Interface replacements in a nanobody against bacterial ribosomal protein uL11

Target, the large ribosomal subunit protein uL11: MAKHIIAVRRLILNAGKATPAYPVGPILGTYGINLGIFVKDYNAQTAALAGYEVPVEVTIYTDRSFTMRVLQPTVASLLRHAAGIKKGASEPGRQKAGRITREQLRHIAERKMAEFSVIDLAGAEKVVAGTASSMGIEITN

Starting nanobody (numbered sequentially along the chain): QVQLQESGGGLVQAGGSLRLSCAVSGISVSLLNHYWYRQAPGKQRELVAIINREGNTVYADSAKGRFTISRDNTKNTVYLQMDNLKPEDTAVYYCNADLFVREYWGQGTQVTVSS

This is the structural model for those sequences.
């Protein structure tokens, strides 16, 4: 019998540090897939990406099997790394003193274009710049 | 260790065609996003084309309708087919690939289009 897709879900997890707890359990657990296998595979595939937030797209089938596709790190995560900002700041309203160059912003935009395929460079640069602004990251020349 | 090596550059008359190759060793091309860049003398390097892991393509405006990026998984090679070449296409062409945040670059191949 051919299996069919019953769901496609996207999660954003810390590379190499996924667990069956939130958000994996509540989002994927309702489909009855083996969360231990999912977590082990995700952590193995993202082991070299420590320090990044890495999305994964999970395709779930009628037989409760699944496949996964690890995506590029989030724009926010790429910007944080490029600006030298450490994740985990907990103070609301605190401005970050991070800076990136226009060349770094363009480079991130070019990498994300591979993921989007429908956005031209100018559009991709605007998205990345908007995210940098919302994070308090200054763009310099 | 991962290596990218371009070939297929050379001298061609305007209106002609060339196919560039980027041979990849040390990793399967199916795991990589691939990029072609070019740099003309005195100009900044510019993106020409993308083929992602899923086979989706993106082209710069200067390349649309004339250039085609493709991938052959059995030969572990990425191609740039360049048709209707113009003198302004004269540049060193670079293949580039990423495995997420890790990048690899070739040495470049010269393309010269005479009028």
């Amino acid at each position: 019998m051919a299996k069919h897709i019953i769901a496609v879900r996207r999660l954003i997890l810390n590379a190499g540090k996924a667990t069956p707890a939130y958000p994996v359990g509540p989002i994927l657990g309702t489909y009855g897939i083996n969360l231990g296998i999912f977590v082990k595979d995700y952590n193995a595939q993202t082991a070299a990406l420590a320090g990044y937030e890495v999305p994964v797209e999970v395709t779930i089938y009628t037989d409760r099997s699944f496949t996964m596709r690890v995506l590029q790190p989030t724009v926010a995560s790429l910007l944080r790394h490029a600006a030298g900002i450490k994740k985990g700041a907990s103070e609301p309203g605190r401005q970050k003193a991070g800076r990136i160059t226009r060349e770094q912003l363009r480079h991130i935009a070019e990498r994300k274009m591979a993921e989007f395929s429908v956005i031209d460079l100018a559009g991709a640069e605007k998205v990345v710049a908007g995210t940098a602004s919302s994070m308090g990251i200054e763009i310099t020349n | 260790q991962v290596q990218l090596q371009e070939s297929g550059g050379g001298l061609v008359q305007a209106g002609g065609s060339l196919r560039l190759s980027c041979a990849v060793s040390g990793i399967s091309v199916s795991l990589l996003n691939h990029y072609w860049y070019r740099q003309a003398p005195g100009k900044q390097r510019e993106l020409v084309a993308i083929i992602n892991r899923e086979g989706n393509t993106v082209y710069a405006d200067s390349a649309k309708g004339r250039f085609t990026i493709s991938r052959d998984n059995t030969k572990n090679t990425v191609y740039l087919q360049m048709d209707n070449l113009k003198p302004e296409d004269t540049a060193v062409y670079y293949c580039n690939a990423d495995l997420f945040v890790r990048e690899y670059w070739g040495q470049g191949t010269q393309v010269t289009v005479s009028s």

Every structure and outcome below was computed from models of the interface, and none was measured.

1. The first design changed the nanobody's tyrosine 35 to tryptophan, asparagine 52 to aspartate and asparagine 96 to aspartate. Tyr35 in CDR1 had rested on target Arg111 and Ala114, Asn52 in CDR2 had hydrogen-bonded to the Ala114 backbone, and Asn96 in CDR3 to Arg111. It came out far behind the parent, the starting sequence, in the prediction. No reliable complex emerged. Aspartate cannot donate a hydrogen bond as asparagine can, which was one possible cause.

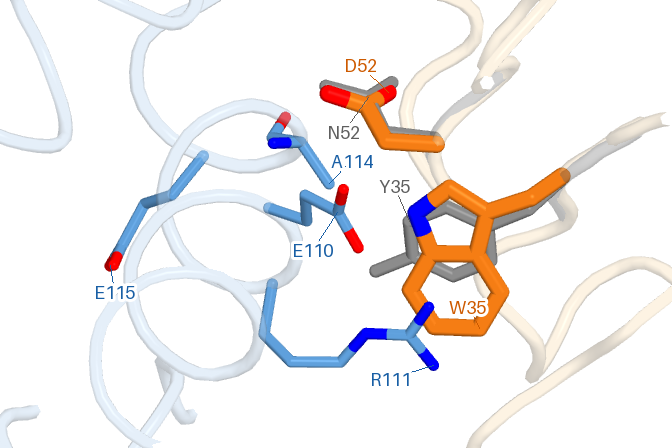
Tyrosine 35 to tryptophan and asparagine 52 to aspartate, overlaid on the parent's pose near target Arg111 and Ala114, with old side chains gray, new ones orange and target residues blue. Each close-up shows one of several predicted models, with close polar atoms joined by dashes; only those that persist from model to model count as bonds in the text.

2. Next came serine 30 to threonine, valine 58 to isoleucine and phenylalanine 100 to tyrosine. Ser30 had no lasting contact, Val58 in CDR2 touched target Ser117, and Phe100 in CDR3 lay against Leu49, Val70, Leu71 and Gln72. The prediction put this level with the parent, which stayed. Ile58 reached further, to target Met113, Val118 and Ile119, while Tyr100 lost Gln72 and Thr30 remained idle. Broader contact brought no net gain.

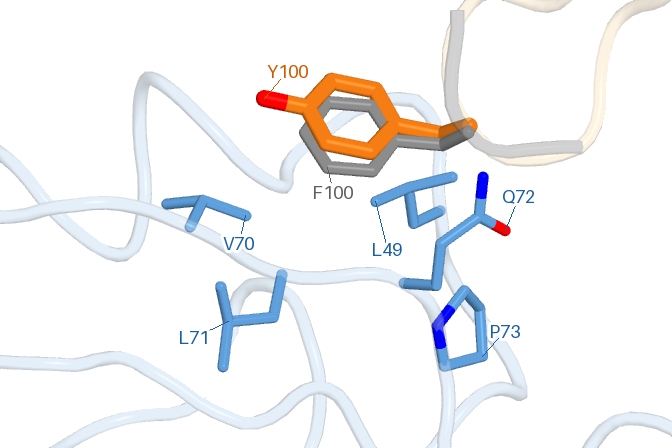
Phenylalanine 100 to tyrosine beside target Leu49, Val70, Leu71 and Gln72.

3. This design combined asparagine 52 to valine, glutamate 54 to glutamine and asparagine 96 to glutamine. The asparagines had bonded to target Ala114 and Arg111, and Glu54 in CDR2 had formed a salt bridge with target Arg69. It fell far behind. The model could not place it confidently, perhaps because valine has no polar side chain and glutamine no charge to pair with Arg69.

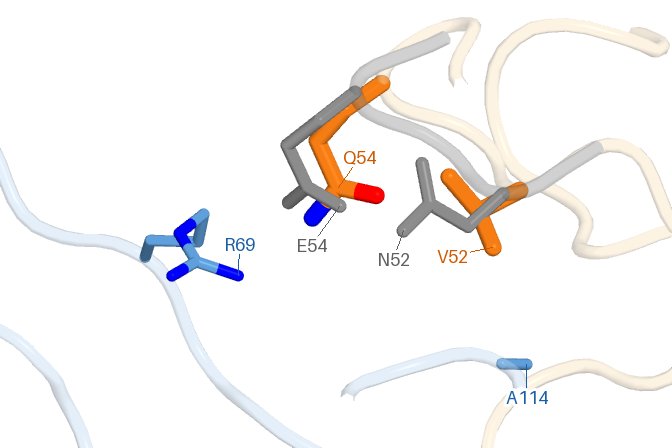
Asparagine 52 to valine and glutamate 54 to glutamine near target Ala114 and Arg69.

4. In CDR3, asparagine 96 to serine joined aspartate 98 to glutamate and valine 101 to glutamine. Asn96 and Asp98 had both held target Arg111, Asp98 had also bonded to Gln72, and Val101 had sat against target Leu49, Tyr52 and Pro73. The result was far behind the parent. The nanobody docked differently, with Ser96 and Glu98 disengaged and Gln101 on target Ile12. A longer acid or a polar group on that greasy patch may have upset the original fit.

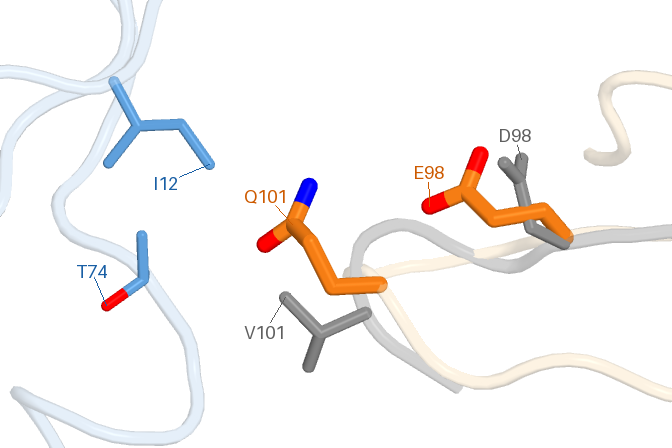
Valine 101 to glutamine and aspartate 98 to glutamate near target Ile12 and Thr74, with the parent overlaid on the variant's pose.

5. The replacements were tyrosine 35 to arginine, isoleucine 50 to valine and phenylalanine 100 to tyrosine. Tyr35 had covered target Arg111 and Ala114, Ile50 in CDR2 Met113 and Ala114, and Phe100 the patch around Leu49 and Val70. This one also came out far behind, with no dependable pose. Tyr100 had been tolerated in design 2, so suspicion fell on the positive charge facing Arg111 or the smaller residue at 50.

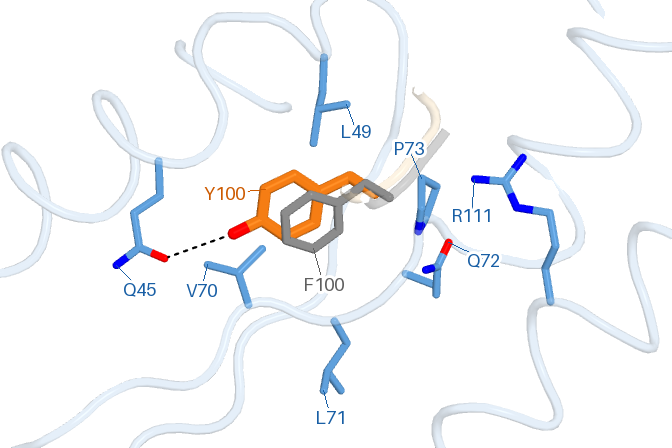
Phenylalanine 100 to tyrosine among target Gln45, Leu49, Val70 and Leu71.

6. Asparagine 96 to serine was tried alone, at a position that had hydrogen-bonded to target Arg111. It came out ahead in the prediction and became the parent. Ser96 kept that bond while its neighbours adjusted: nanobody Tyr37 let go of Arg111, Tyr35 bonded to the Arg111 backbone, and the backbone of framework Arg45 reached target Arg106. The shorter side chain probably let the nanobody settle better against this helix.

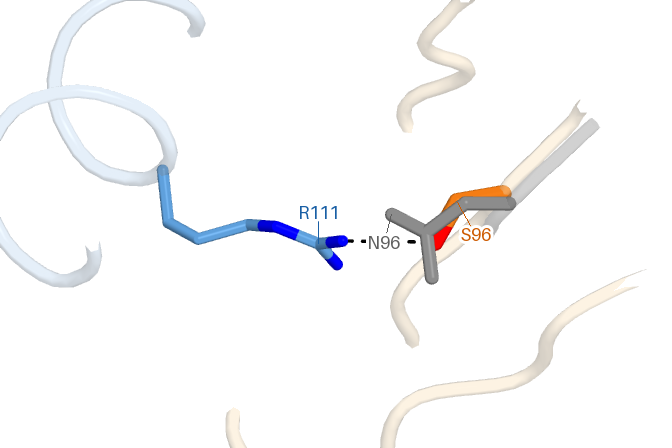
Asparagine 96 to serine beside target Arg111.

7. Another single replacement was valine 58 to lysine. In the new parent, Val58 only grazed target Met113. The prediction showed no real difference, so valine stayed. Lys58 lay along Met113 and hydrogen-bonded to the backbones of target Met113, Phe116 and Val118. The cost of pinning a flexible, well-hydrated side chain may have offset those bonds.

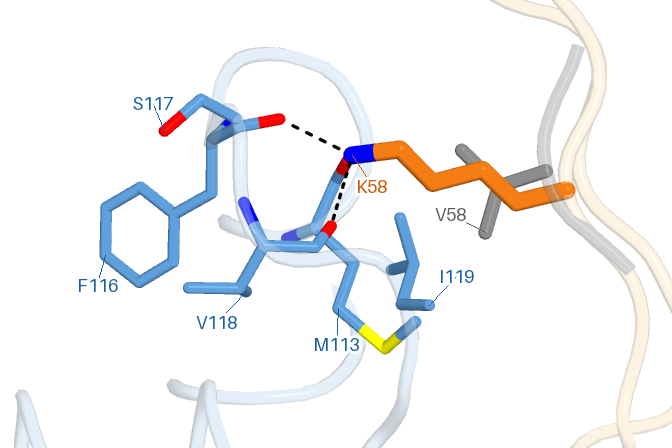
Valine 58 to lysine near target Met113, Phe116 and Val118.

8. Isoleucine 50 to tryptophan was paired with serine 96 to alanine. Ile50 had fitted against target Met113 and Ala114, and Ser96 had bonded to Arg111. The pair landed far behind the parent. No convincing complex formed, plausibly because tryptophan crowded the helix, alanine lacked the hydroxyl, or both.

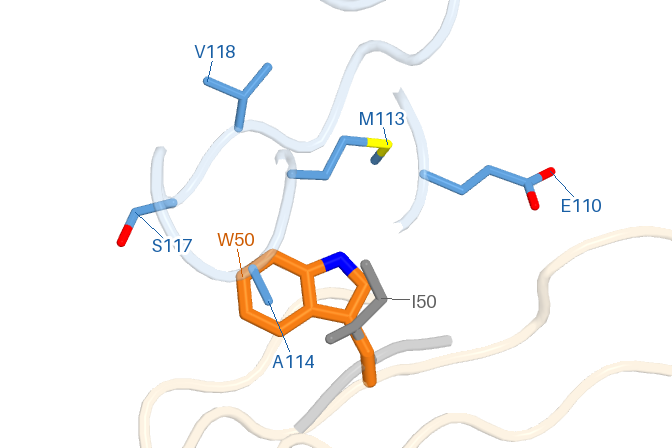
Isoleucine 50 to tryptophan near target Glu110, Met113 and Ala114.

9. The only replacement here was arginine 53 to aspartate, in CDR2. Arg53 had hydrogen-bonded to the backbone of target Val70 while sitting close to the like-charged Arg69. The design came out far behind. Asp53 made no persistent contact, so the charge reversal earned no salt bridge. Arginine's reach and its backbone bond apparently outweighed the repulsion.

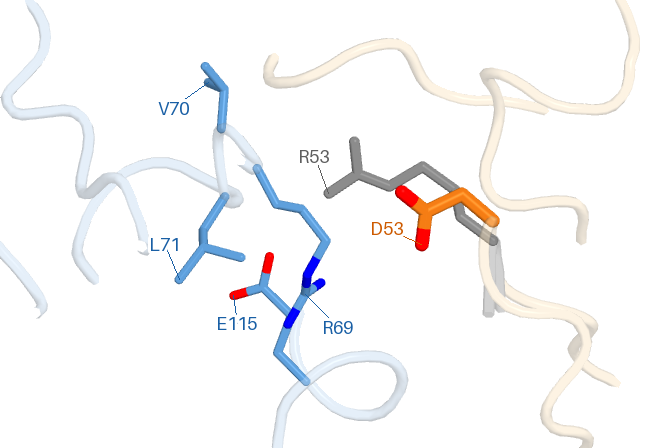
Arginine 53 to aspartate near target Arg69, Val70 and Glu115.

10. This design carried threonine 57 to alanine, phenylalanine 100 to tyrosine and valine 101 to tryptophan. Thr57 in CDR2 had no regular contact, Phe100 lay on target Leu49, Val70 and Leu71, and Val101 on Leu49, Tyr52 and Pro73. The prediction put it ahead, and all three were carried forward. Trp101 spread across target Tyr52, Gln72, Pro73, Leu78, Ile108, Arg111 and Lys112, Tyr100 bonded to Gln45, and Ala57 stayed clear. The nanobody's Ala97 backbone gained a bond to Arg111, although Glu103 lost its salt bridge there and Asp98 its bond to Gln72. Filling a largely hydrophobic pocket was a likely benefit, but no replacement was isolated.

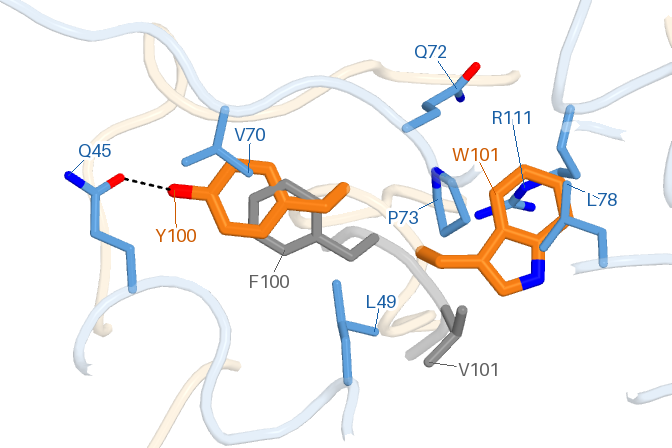
Valine 101 to tryptophan and phenylalanine 100 to tyrosine among target Gln45, Leu49, Pro73, Leu78 and Arg111.

11. Valine 58 to isoleucine came with tryptophan 101 to valine. Val58 had skimmed target Met113, and Trp101 had filled the pocket between Pro73 and Ile108. This came out behind the parent. Ile58 rested on Met113, but Val101 reached only target Leu49, Tyr52 and Pro73. Nanobody Tyr100 lost its bond to Gln45, and Arg53 a salt bridge it had by then formed with target Glu115. Since Ile58 had seemed harmless in design 2, the emptier pocket was the likelier cause.

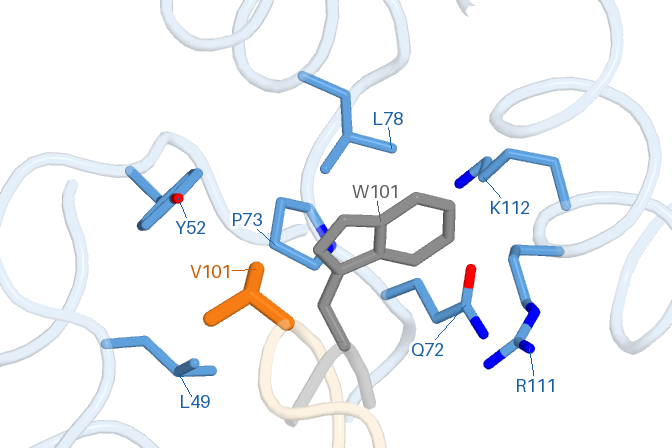
Tryptophan 101 to valine near target Leu49, Tyr52, Pro73 and Leu78.

12. The next set was asparagine 33 to arginine, valine 58 to isoleucine and serine 96 to alanine. Asn33 in CDR1 had touched target Ala114, Val58 had brushed Met113, and Ser96 had bonded to Arg111. It finished far behind, without a trustworthy pose. Arginine may have been too large beside Ala114, and alanine again removed the hydroxyl at 96.

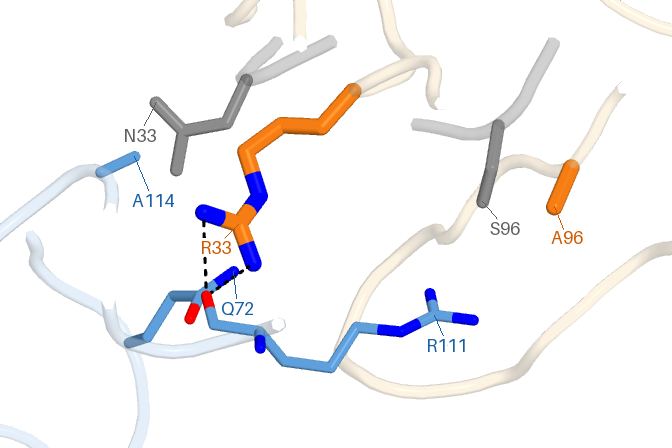
Asparagine 33 to arginine and serine 96 to alanine near target Gln72, Arg111 and Ala114.

13. Asparagine 33 to serine was combined with tryptophan 101 to methionine. The old residues had contacted target Ala114 and the pocket beside Pro73, respectively. The prediction placed the design far behind. Ser33 scarcely reached Ala114, and Met101 touched target Leu49, Tyr52, Pro73 and Leu78 but missed Ile108, Arg111 and Lys112. Both smaller side chains probably loosened the fit.

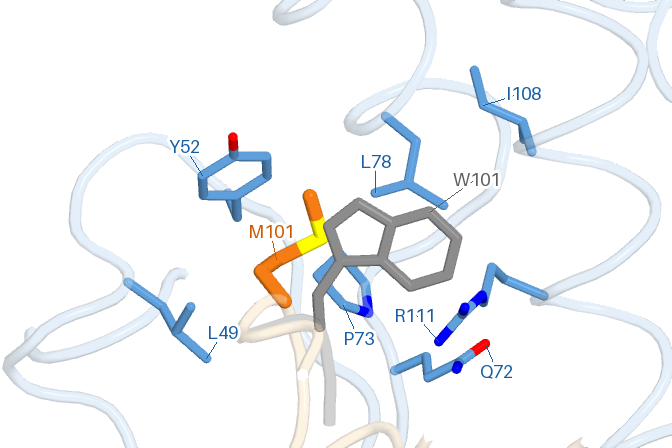
Tryptophan 101 to methionine among target Tyr52, Pro73, Leu78 and Ile108.

14. Here the replacements were isoleucine 50 to aspartate, serine 96 to glycine and tyrosine 100 to aspartate. Ile50 had covered target Met113 and Ala114, Ser96 had held Arg111, and Tyr100 had bonded to Gln45 while lying on Leu49 and Val70. This came out far behind the parent. Its placement was uncertain, consistent with the cost of pressing charges against nonpolar surfaces.

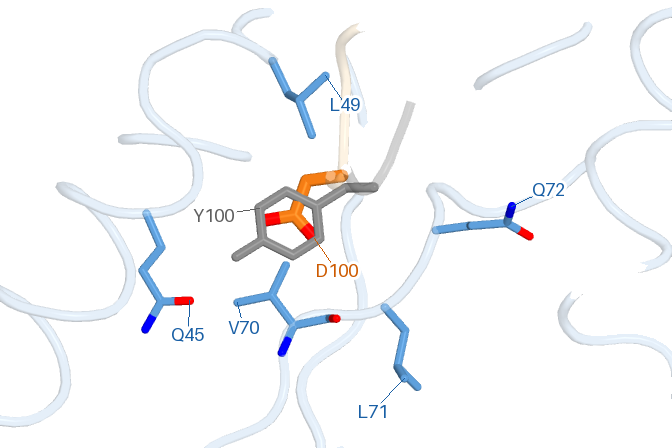
Tyrosine 100 to aspartate, overlaid on the parent's pose near target Gln45, Leu49 and Val70.

15. Tyrosine 35 to asparagine, isoleucine 50 to phenylalanine and arginine 53 to histidine were made together. Tyr35 had bonded to target Gln72 and the Arg111 backbone, Ile50 had met Met113 and Ala114, and Arg53 had linked the Val70 backbone and Glu115. The design trailed far behind, and no reliable complex was found. The shorter residues at 35 and 53 may have fallen short of their partners, and phenylalanine may have crowded the helix.

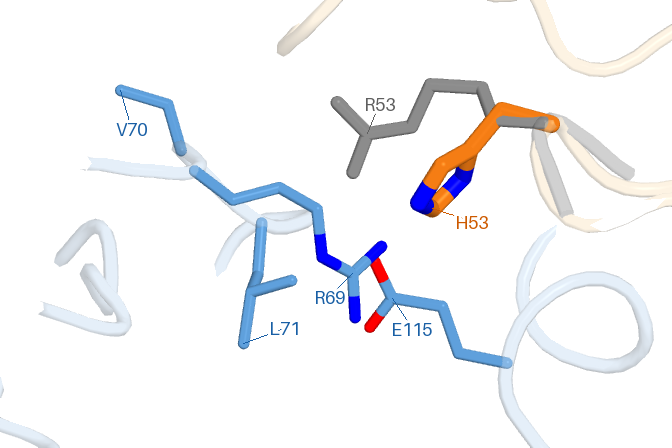
Arginine 53 to histidine, overlaid on the parent's pose near target Arg69, Val70 and Glu115.

16. In CDR2, glutamate 54 to aspartate accompanied valine 58 to lysine. Glu54 had paired with target Arg69, and Val58 had made only glancing contact with Met113. The combination came out ahead and became the parent. Asp54 kept the salt bridge, Lys58 bonded to the backbones of target Met113 and Phe116, and nanobody Arg53 now leaned on Arg69. Lysine alone had made no difference in design 7, so the gain may have needed the shorter acid or the replacements adopted since.

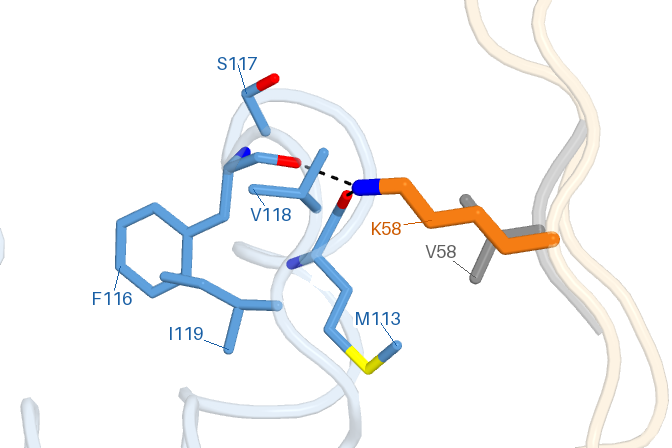
Valine 58 to lysine beside target Met113, Phe116 and Val118.

17. This design changed tyrosine 35 to lysine, aspartate 54 to tryptophan and tyrosine 100 to phenylalanine. Tyr35 had contacted target Gln72, Arg111 and Ala114, Asp54 had paired with Arg69, and Tyr100 had bonded to Gln45. It came out far behind, with no settled pose. Phenylalanine had served at 100 before, which pointed more toward the lost salt bridge or the positive charge beside Arg111.

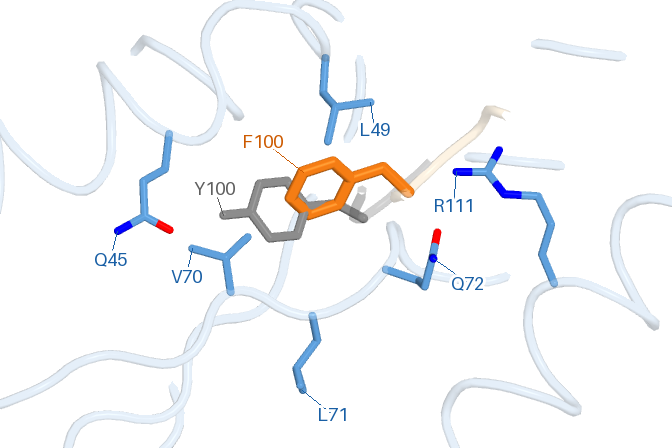
Tyrosine 100 to phenylalanine near target Gln45, Leu49 and Val70.

18. Alanine 57 to threonine, serine 96 to asparagine and tryptophan 101 to valine restored starting residues. Ala57 had no stable contact, Ser96 had bonded to target Arg111, and Trp101 had occupied the pocket beside Pro73. The prediction left this far behind the parent. Thr57 stayed clear and Asn96 still bonded to Arg111, but Val101 retreated to target Leu49, Tyr52 and Pro73. The nanobody's links from Tyr35 to Gln72, Arg53 to Glu115 and Ala97 to Arg111 disappeared. The changes at 96 and 101 probably both contributed.

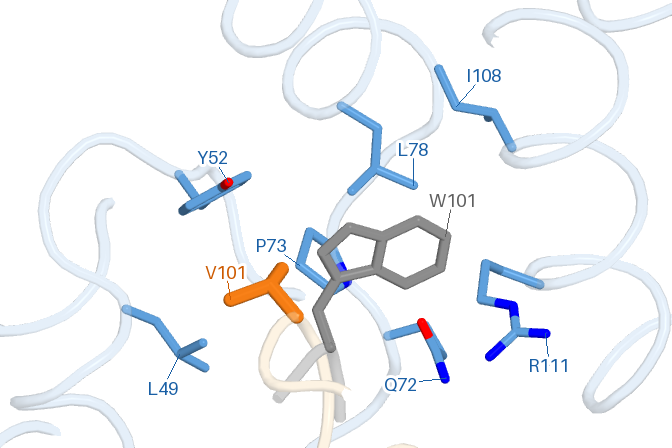
Tryptophan 101 to valine among target Leu49, Tyr52, Pro73 and Ile108.

Design 16 was the best overall, far ahead of the start in the prediction and with a confidently modelled interface. It carried Asp54, Ala57, Lys58, Ser96, Tyr100 and Trp101.

Final sequence: QVQLQESGGGLVQAGGSLRLSCAVSGISVSLLNHYWYRQAPGKQRELVAIINRDGNAKYADSAKGRFTISRDNTKNTVYLQMDNLKPEDTAVYYCSADLYWREYWGQGTQVTVSS

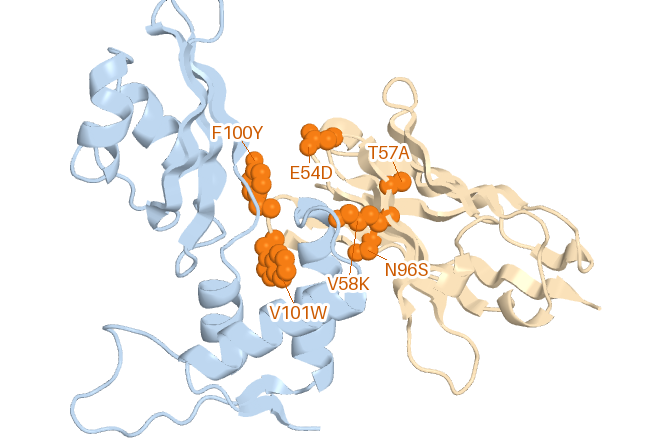
The final complex, with the target pale blue, the nanobody pale orange and side chains that differ from the start as orange spheres.

The predictions favored a nanobody built around the target helix bearing Arg111 and Ala114. Arg111 was best met by a small hydroxyl at nanobody position 96, aspartate at 98 and tyrosine at 35, with Asn33, Ile50 and Asn52 fitting around Ala114 and framework Tyr37 and Leu47 on target Glu110. In CDR3, they favored tryptophan at 101 for the pocket lined by target Pro73, Leu78 and Ile108, and an aromatic ring at 100 over Leu49 and Val70. In CDR2, they favored arginine at 53 and an acid at 54 facing target Arg69, while position 58 accepted valine, isoleucine or lysine.

The clearest thing to avoid was aspartate at 53. Designs also fell behind when they replaced Tyr35, Ile50 or Asn52, removed the charge at 54, put alanine or glycine at 96, or shrank Trp101, although those replacements always came with others and their individual costs remained uncertain.